Substitutions in a minibinder against a CMP/dCMP-type deaminase domain-containing protein

The target, a CMP/dCMP-type deaminase domain-containing protein from Pseudomonadota, has the sequence: MTSRHDQYGMDEARVSQRYSKDPSTQVGCAIIGPGGEVRAKGRNGFPRGCRDDVEIYVDRPRKHLRVTHAEANAVAAAARVGTPLAGSTAYVTAPCCSQCAALLIQAGIVRVVWPAGAELRADWAASAAEARTLFIEAGVQFEELDYAF

The starting design, a minibinder of 94 residues, has the sequence: GSEEIKEYLDEALEIAKELLEEIDEDPEDRYPVYVFQYYVLALKTGNKENIKEMNEDIGAAKVEKELDELLKNYPDSKNAKKAKEVFEKLVGLQ

The site comprises two stretches of helix and loop on the target, Arg18 to Gln26 and Asp52 to Arg60, together with Arg121. Target Pro23, Val54 and Val58 offer nonpolar surface, while the arginines supply positive charge. The binder meets this site with its second and third helices.

All structures and outcomes described here are computed from models of the interface, not measured. Each mutant is built on and compared with the current lead, the best design so far, which is initially the starting design.

1. Binder Val35 to Leu, Leu41 to Ile and Asp57 to Lys together have a negative predicted effect. In the current lead, Val35 rests on target Pro23, Leu41 lies against target Val54, Glu55 and Val58, and Asp57 forms salt bridges with target Arg60 and Arg121. The mutant cannot be placed reliably on the target. Repulsion between lysine and the arginines is a plausible cause, although no substitution is tested separately.

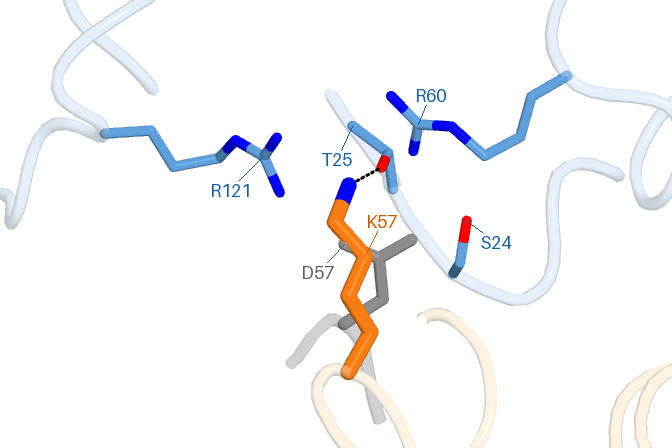
Binder Asp57 to Lys, with the old side chain in gray, the new one in orange, and target Ser24, Thr25, Arg60 and Arg121 in blue. Dashes in these pictures mark polar contacts in a single prediction; the text counts only contacts that most of the models share.

2. The predicted effect of binder Pro27 to Ser, Asp57 to Leu and Ile58 to Phe is negative. Pro27 originally leans on target Tyr19, and Ile58 grazes target Pro23 and Ser24. No dependable complex emerges for the mutant. Leucine cannot keep the salt bridges of Asp57, but losing the proline or adding a bulky ring may also contribute.

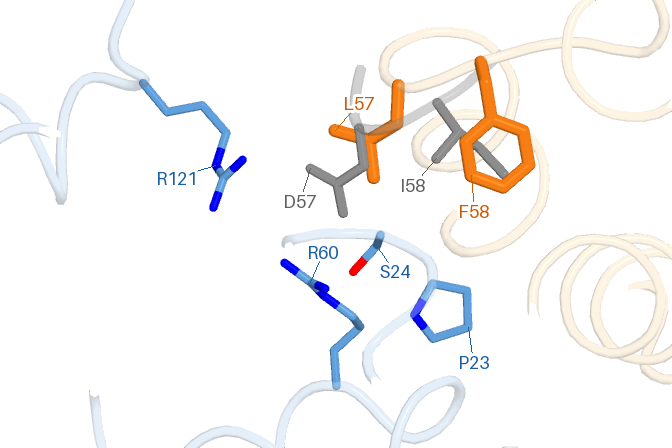
Binder Asp57 to Leu and Ile58 to Phe, with target Pro23, Ser24, Arg60 and Arg121.

3. Changing binder Asn50 to Ala is essentially neutral in the prediction. Neither side chain holds a steady contact with the target from this position in the third helix, which probably explains the indifference. The substitution is not carried forward.

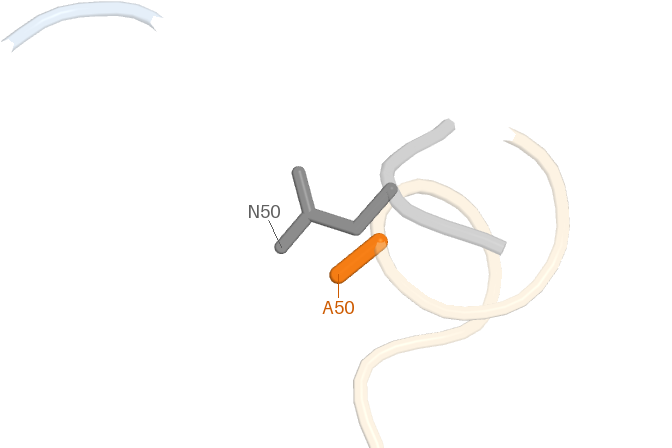
Binder Asn50 to Ala, with no target residue near enough to be drawn.

4. For binder Tyr38 to Leu, the predicted effect is negative. From the second helix, the tyrosine spans both stretches of the site, touching target Pro23, Ser24 and Val58 and hydrogen bonding to target Arg60. With leucine, the binder's position becomes uncertain, suggesting that a shorter aliphatic group cannot stand in for the broad ring.

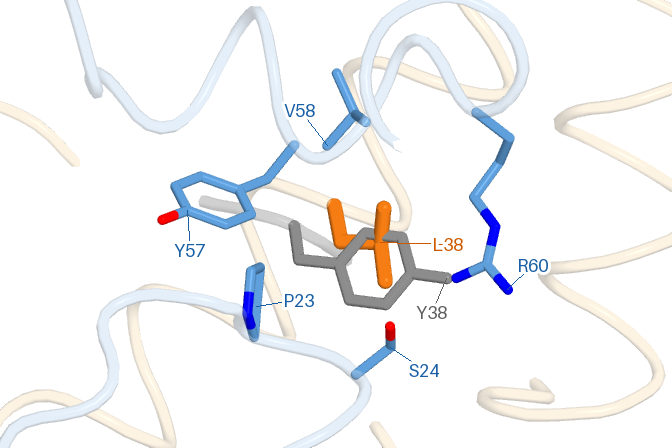
Binder Tyr38 to Leu among target Pro23, Ser24, Tyr57, Val58 and Arg60.

5. Binder Tyr38 to Lys also gives a negative predicted effect, and the model settles on no clear binding mode. A flexible, charged chain is probably a poor replacement for a ring lying on target Pro23 and Val58, and it would bring positive charge close to target Arg60.

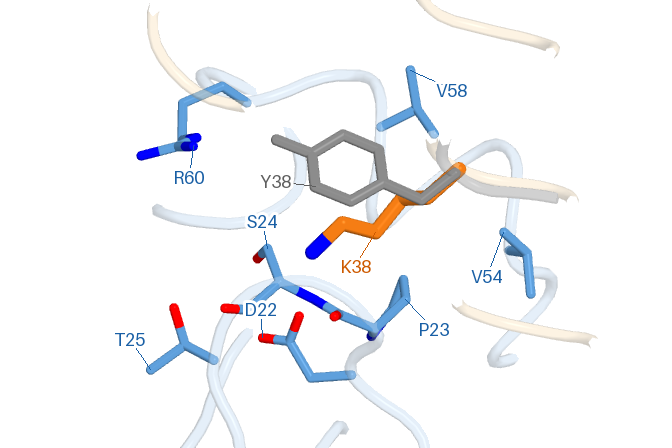
Binder Tyr38 to Lys, overlaid on the earlier design's pose, with target Pro23, Ser24, Val58 and Arg60.

6. When binder Gln37 is changed to Val, the predicted effect is negative. The glutamine, in the second helix, sits against target Val54, whereas the mutant has no trustworthy placement. Valine is shorter and branches next to the backbone, so it may lack the reach or suit the helix less well.

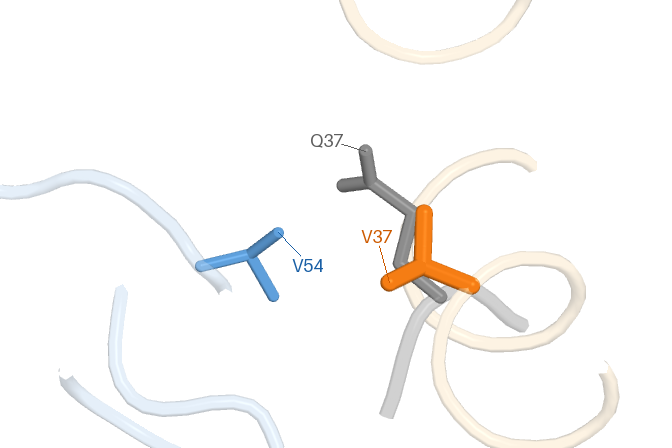
Binder Gln37 to Val beside target Val54.

7. Binder Tyr34 to Arg has a positive predicted effect, and this mutant becomes the current lead. Arginine preserves the packing that tyrosine makes from the second helix against target Lys21 and Val54, and adds hydrogen bonds to the backbone of target Lys21 and Asp52. Its guanidinium group is a good donor to backbone carbonyls and plausibly ties the two stretches together. Elsewhere, binder Tyr31 gains a hydrogen bond to the backbone of target Asp22, while binder Leu41 loses touch with target Val58.

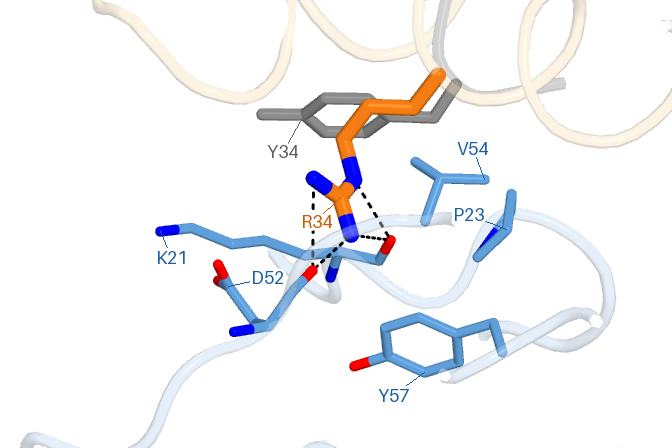
Binder Tyr34 to Arg, with target Lys21, Pro23, Asp52, Val54 and Tyr57.

8. A strongly negative predicted effect follows from binder Tyr38 to Ile. The tyrosine of the current lead covers target Pro23, Ser24 and Val58, but the isoleucine mutant yields no credible complex. As with leucine, hydrophobicity alone seems insufficient, which points to the size and flat shape of the ring.

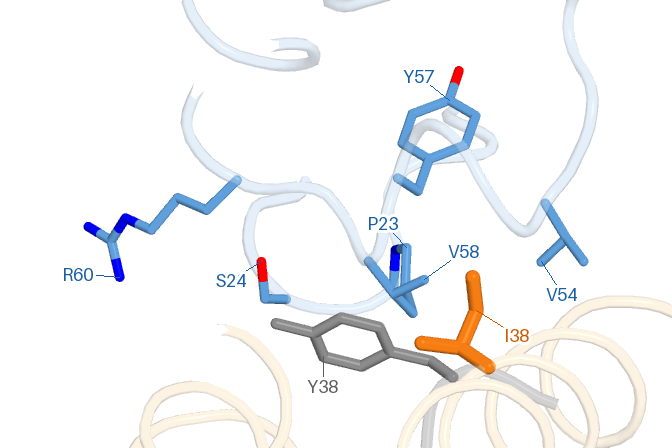
Binder Tyr38 to Ile among target Pro23, Ser24, Val54, Tyr57, Val58 and Arg60.

9. Combining binder Asp26 to Phe, Leu41 to Asn and Asn50 to Phe makes the predicted effect strongly negative. Phe26, in a loop, turns a glancing contact with target Tyr19 into packing, and Phe50 settles on target Val58 and Arg60. Asn41 meets target Val58 in place of Val54 and Glu55. Other contacts form too, but binder Tyr31 loses target Gln26 and its bond to target Asp22, and binder Val35 leaves target Pro23. The added packing apparently fails to repay these losses, though no single substitution can be blamed.

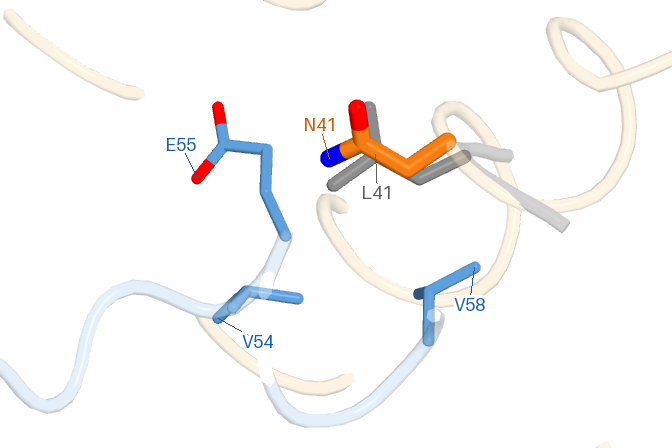
Binder Leu41 to Asn, with target Val54, Glu55 and Val58.

10. The predicted effect of binder Gln37 to Ile is strongly negative. Glutamine's contact with target Val54 gives way to a complex too uncertain to interpret. Isoleucine is larger than valine and might seem a natural partner for a nonpolar residue, yet the extra carbon does not rescue the position.

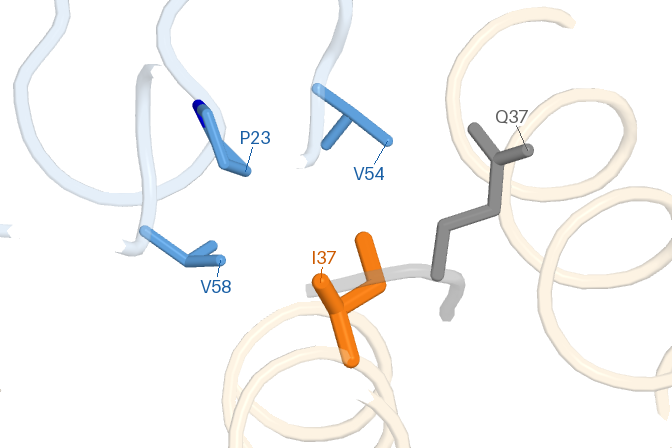
Binder Gln37 to Ile near target Pro23, Val54 and Val58.

11. Binder Gln37 to Leu likewise has a strongly negative predicted effect, again without a reliable placement. Leucine favors helices, so branching next to the backbone cannot account for all three replacements. Glutamine's polar amide may matter, but its packing on target Val54 does not explain the sensitivity.

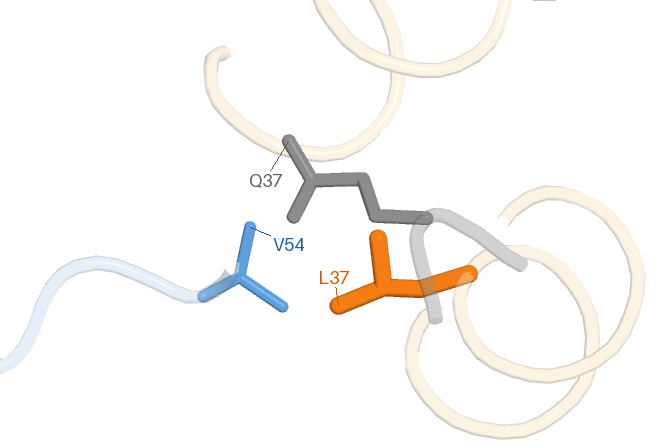
Binder Gln37 to Leu beside target Val54.

12. With binder Tyr31 to Ser, the predicted effect is negative. This tyrosine of the second helix hydrogen bonds to the backbone of target Asp22 and Pro23 and lies against target Pro23 and Gln26. Serine makes no lasting contact, presumably because its hydroxyl falls short without the ring. Binder Tyr38 picks up a hydrogen bond to target Arg60 and binder Leu41 regains target Val58, without making up the difference.

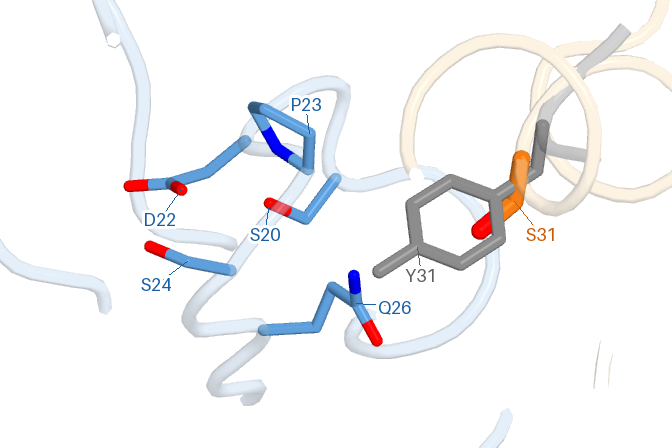
Binder Tyr31 to Ser, with target Ser20, Asp22, Pro23, Ser24 and Gln26.

13. Changing binder Glu53 to Tyr produces a strongly negative predicted effect. The glutamate, in the third helix, lies along target Arg60 and forms a salt bridge with it, while the mutant cannot be positioned with confidence. The bulky ring may fit poorly beside the arginine, and this mutant alone cannot separate added size from lost charge.

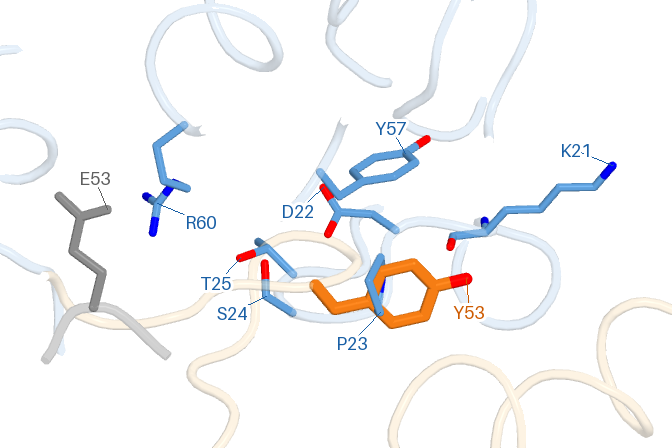
Binder Glu53 to Tyr, overlaid on the earlier design's pose, with target Pro23, Ser24, Tyr57 and Arg60.

14. For binder Asp57 to Pro, the predicted effect is negative. Aspartate touches target Ser24 and pairs with target Arg60 and Arg121, whereas proline only brushes Ser24. The binder shifts, its Tyr31 losing the bond to target Asp22 and its Glu53 the packing on target Arg60. Both the missing carboxylate and proline's tendency to distort a helix are likely contributors.

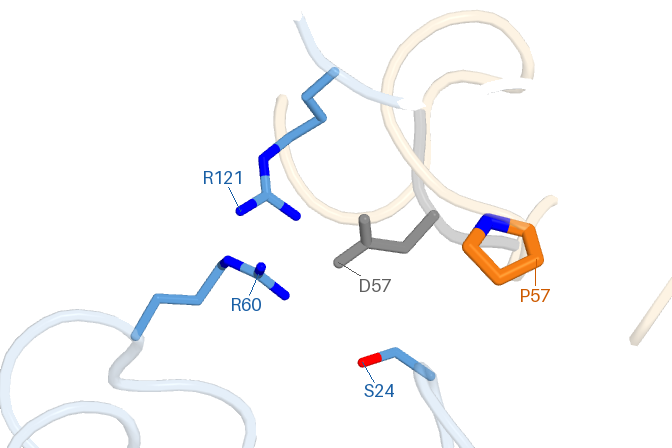
Binder Asp57 to Pro, with target Ser24, Arg60 and Arg121.

15. Together, binder Glu28 to Phe, Arg34 to Tyr and Tyr38 to Leu have a strongly negative predicted effect and leave the binding mode unresolved. They remove the carboxylate that pairs with target Arg18, the arginine that bonds to target Lys21 and Asp52, and the ring over target Pro23 and Val58. Earlier single substitutions argue against the latter two changes, but the share due to Phe28 is unknown.

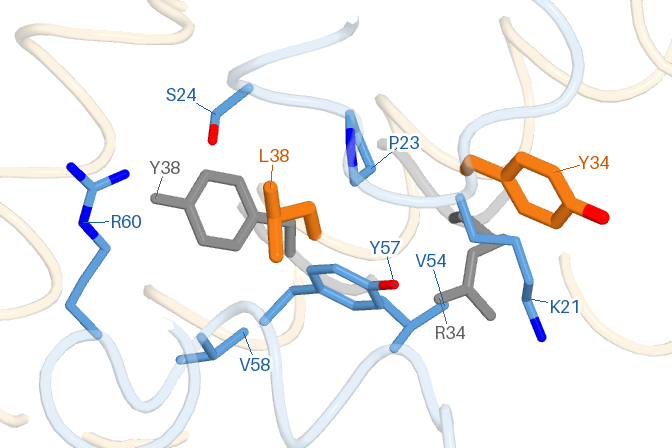
Binder Tyr38 to Leu and Arg34 to Tyr, with target Lys21, Pro23, Val54 and Val58.

16. The predicted effect of binder Tyr38 to Phe, Thr45 to Ser and Ala60 to Thr is positive, and all three pass into the current lead. Phe38 retains target Pro23, Ser24 and Val58 and also reaches target Val54 and Tyr57. Thr45 only skims target Val58, and neither Ser45 nor Thr60 steadily engages the target. Binder Asn50 now meets target Val58, binder Glu53 pairs with target Arg121, and binder Lys62 bonds to the backbone of target Pro23. A ring without its hydroxyl may sit better on this largely nonpolar patch, although its contribution is not isolated.

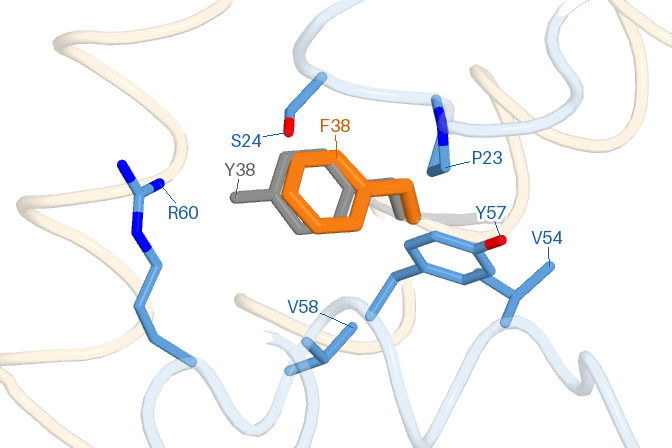
Binder Tyr38 to Phe among target Pro23, Ser24, Val54, Tyr57, Val58 and Arg60.

17. Binder Glu53 to Asn gives a positive predicted effect and is kept in the current lead. Asparagine trades the salt bridges to target Arg60 and Arg121 for a hydrogen bond to Arg60, against which it still packs. Binder Glu56 switches its salt bridge from target Arg121 to Arg60, binder Glu28 gains packing on target Arg18, and binder Lys62 loses its bond to target Pro23. A compact polar group may suffice here because neighboring acids already balance the arginines.

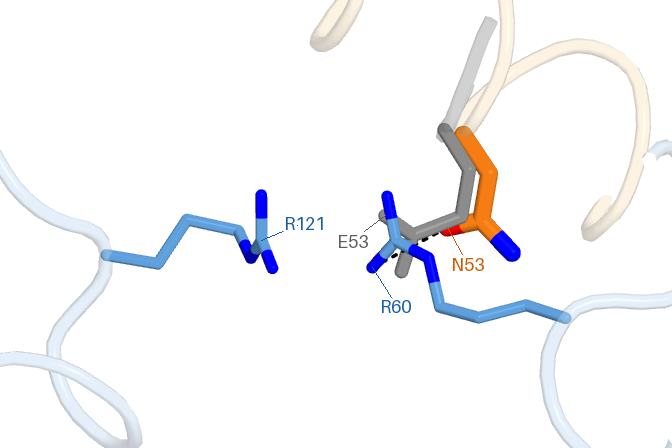
Binder Glu53 to Asn, with target Arg60 and Arg121.

18. For binder Tyr31 to Leu, Arg34 to Gln and Phe38 to Leu, the joint predicted effect is strongly negative. All three new residues touch target Pro23, but binder positions 31 and 34 lose their hydrogen bonds to the target backbone, and Leu38 misses target Ser24 and Val54. Binder Asp26 gains a salt bridge with target Arg18, and binder Leu41 reaches target Val58. These gains seem unable to replace the backbone bonds and ring packing, though the individual costs cannot be separated.

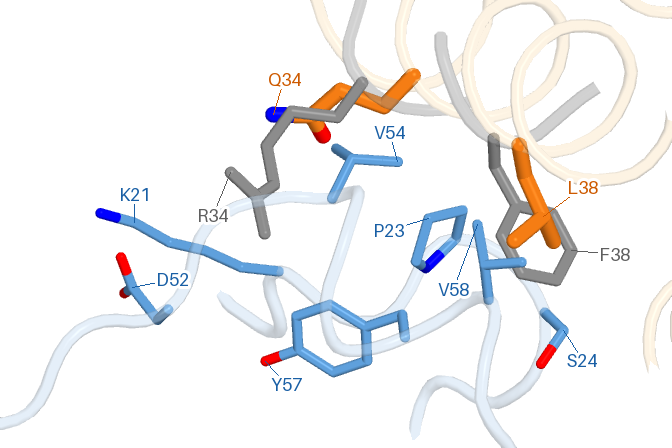
Binder Phe38 to Leu and Arg34 to Gln, with target Lys21, Pro23, Asp52, Val54 and Val58.

The best design overall is mutant 17, which carries Tyr34 to Arg, Tyr38 to Phe, Thr45 to Ser, Glu53 to Asn and Ala60 to Thr. It is predicted to be far better than the starting design, and its interface is modelled with confidence.

Its sequence is: GSEEIKEYLDEALEIAKELLEEIDEDPEDRYPVRVFQFYVLALKSGNKENIKNMNEDIGTAKVEKELDELLKNYPDSKNAKKAKEVFEKLVGLQ

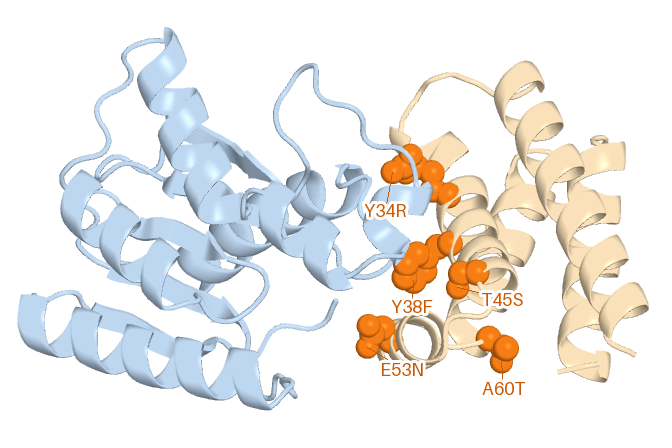
The final complex, with the target in pale blue, the binder in pale orange, and side chains that differ from the start as orange spheres.

The predictions favor a binder whose second helix combines ring packing with hydrogen bonds to the target's loop backbone. Binder Tyr31 reaches the backbone of target Asp22 and Pro23, and binder Arg34 that of target Lys21 and Asp52. Binder position 38 calls for an aromatic ring, phenylalanine in the best design, between target Pro23 and the patch of Val54, Tyr57 and Val58. Glutamine is preferred at binder position 37, for reasons the contacts leave open. Binder Glu28, Val35 and Leu41 complete this face, though they are varied only in combinations.

Along the third helix, the predictions favor acidic and small polar residues facing target Arg60 and Arg121, namely binder Asp57 and Asn53, supported by Glu56. They disfavor aliphatic residues at binder positions 37 and 38, lysine at 38, serine at 31, tyrosine at 53 and loss of the acid at 57. Added hydrophobic contact is no assurance of better predicted binding, particularly when hydrogen bonds to the target backbone are lost along the way.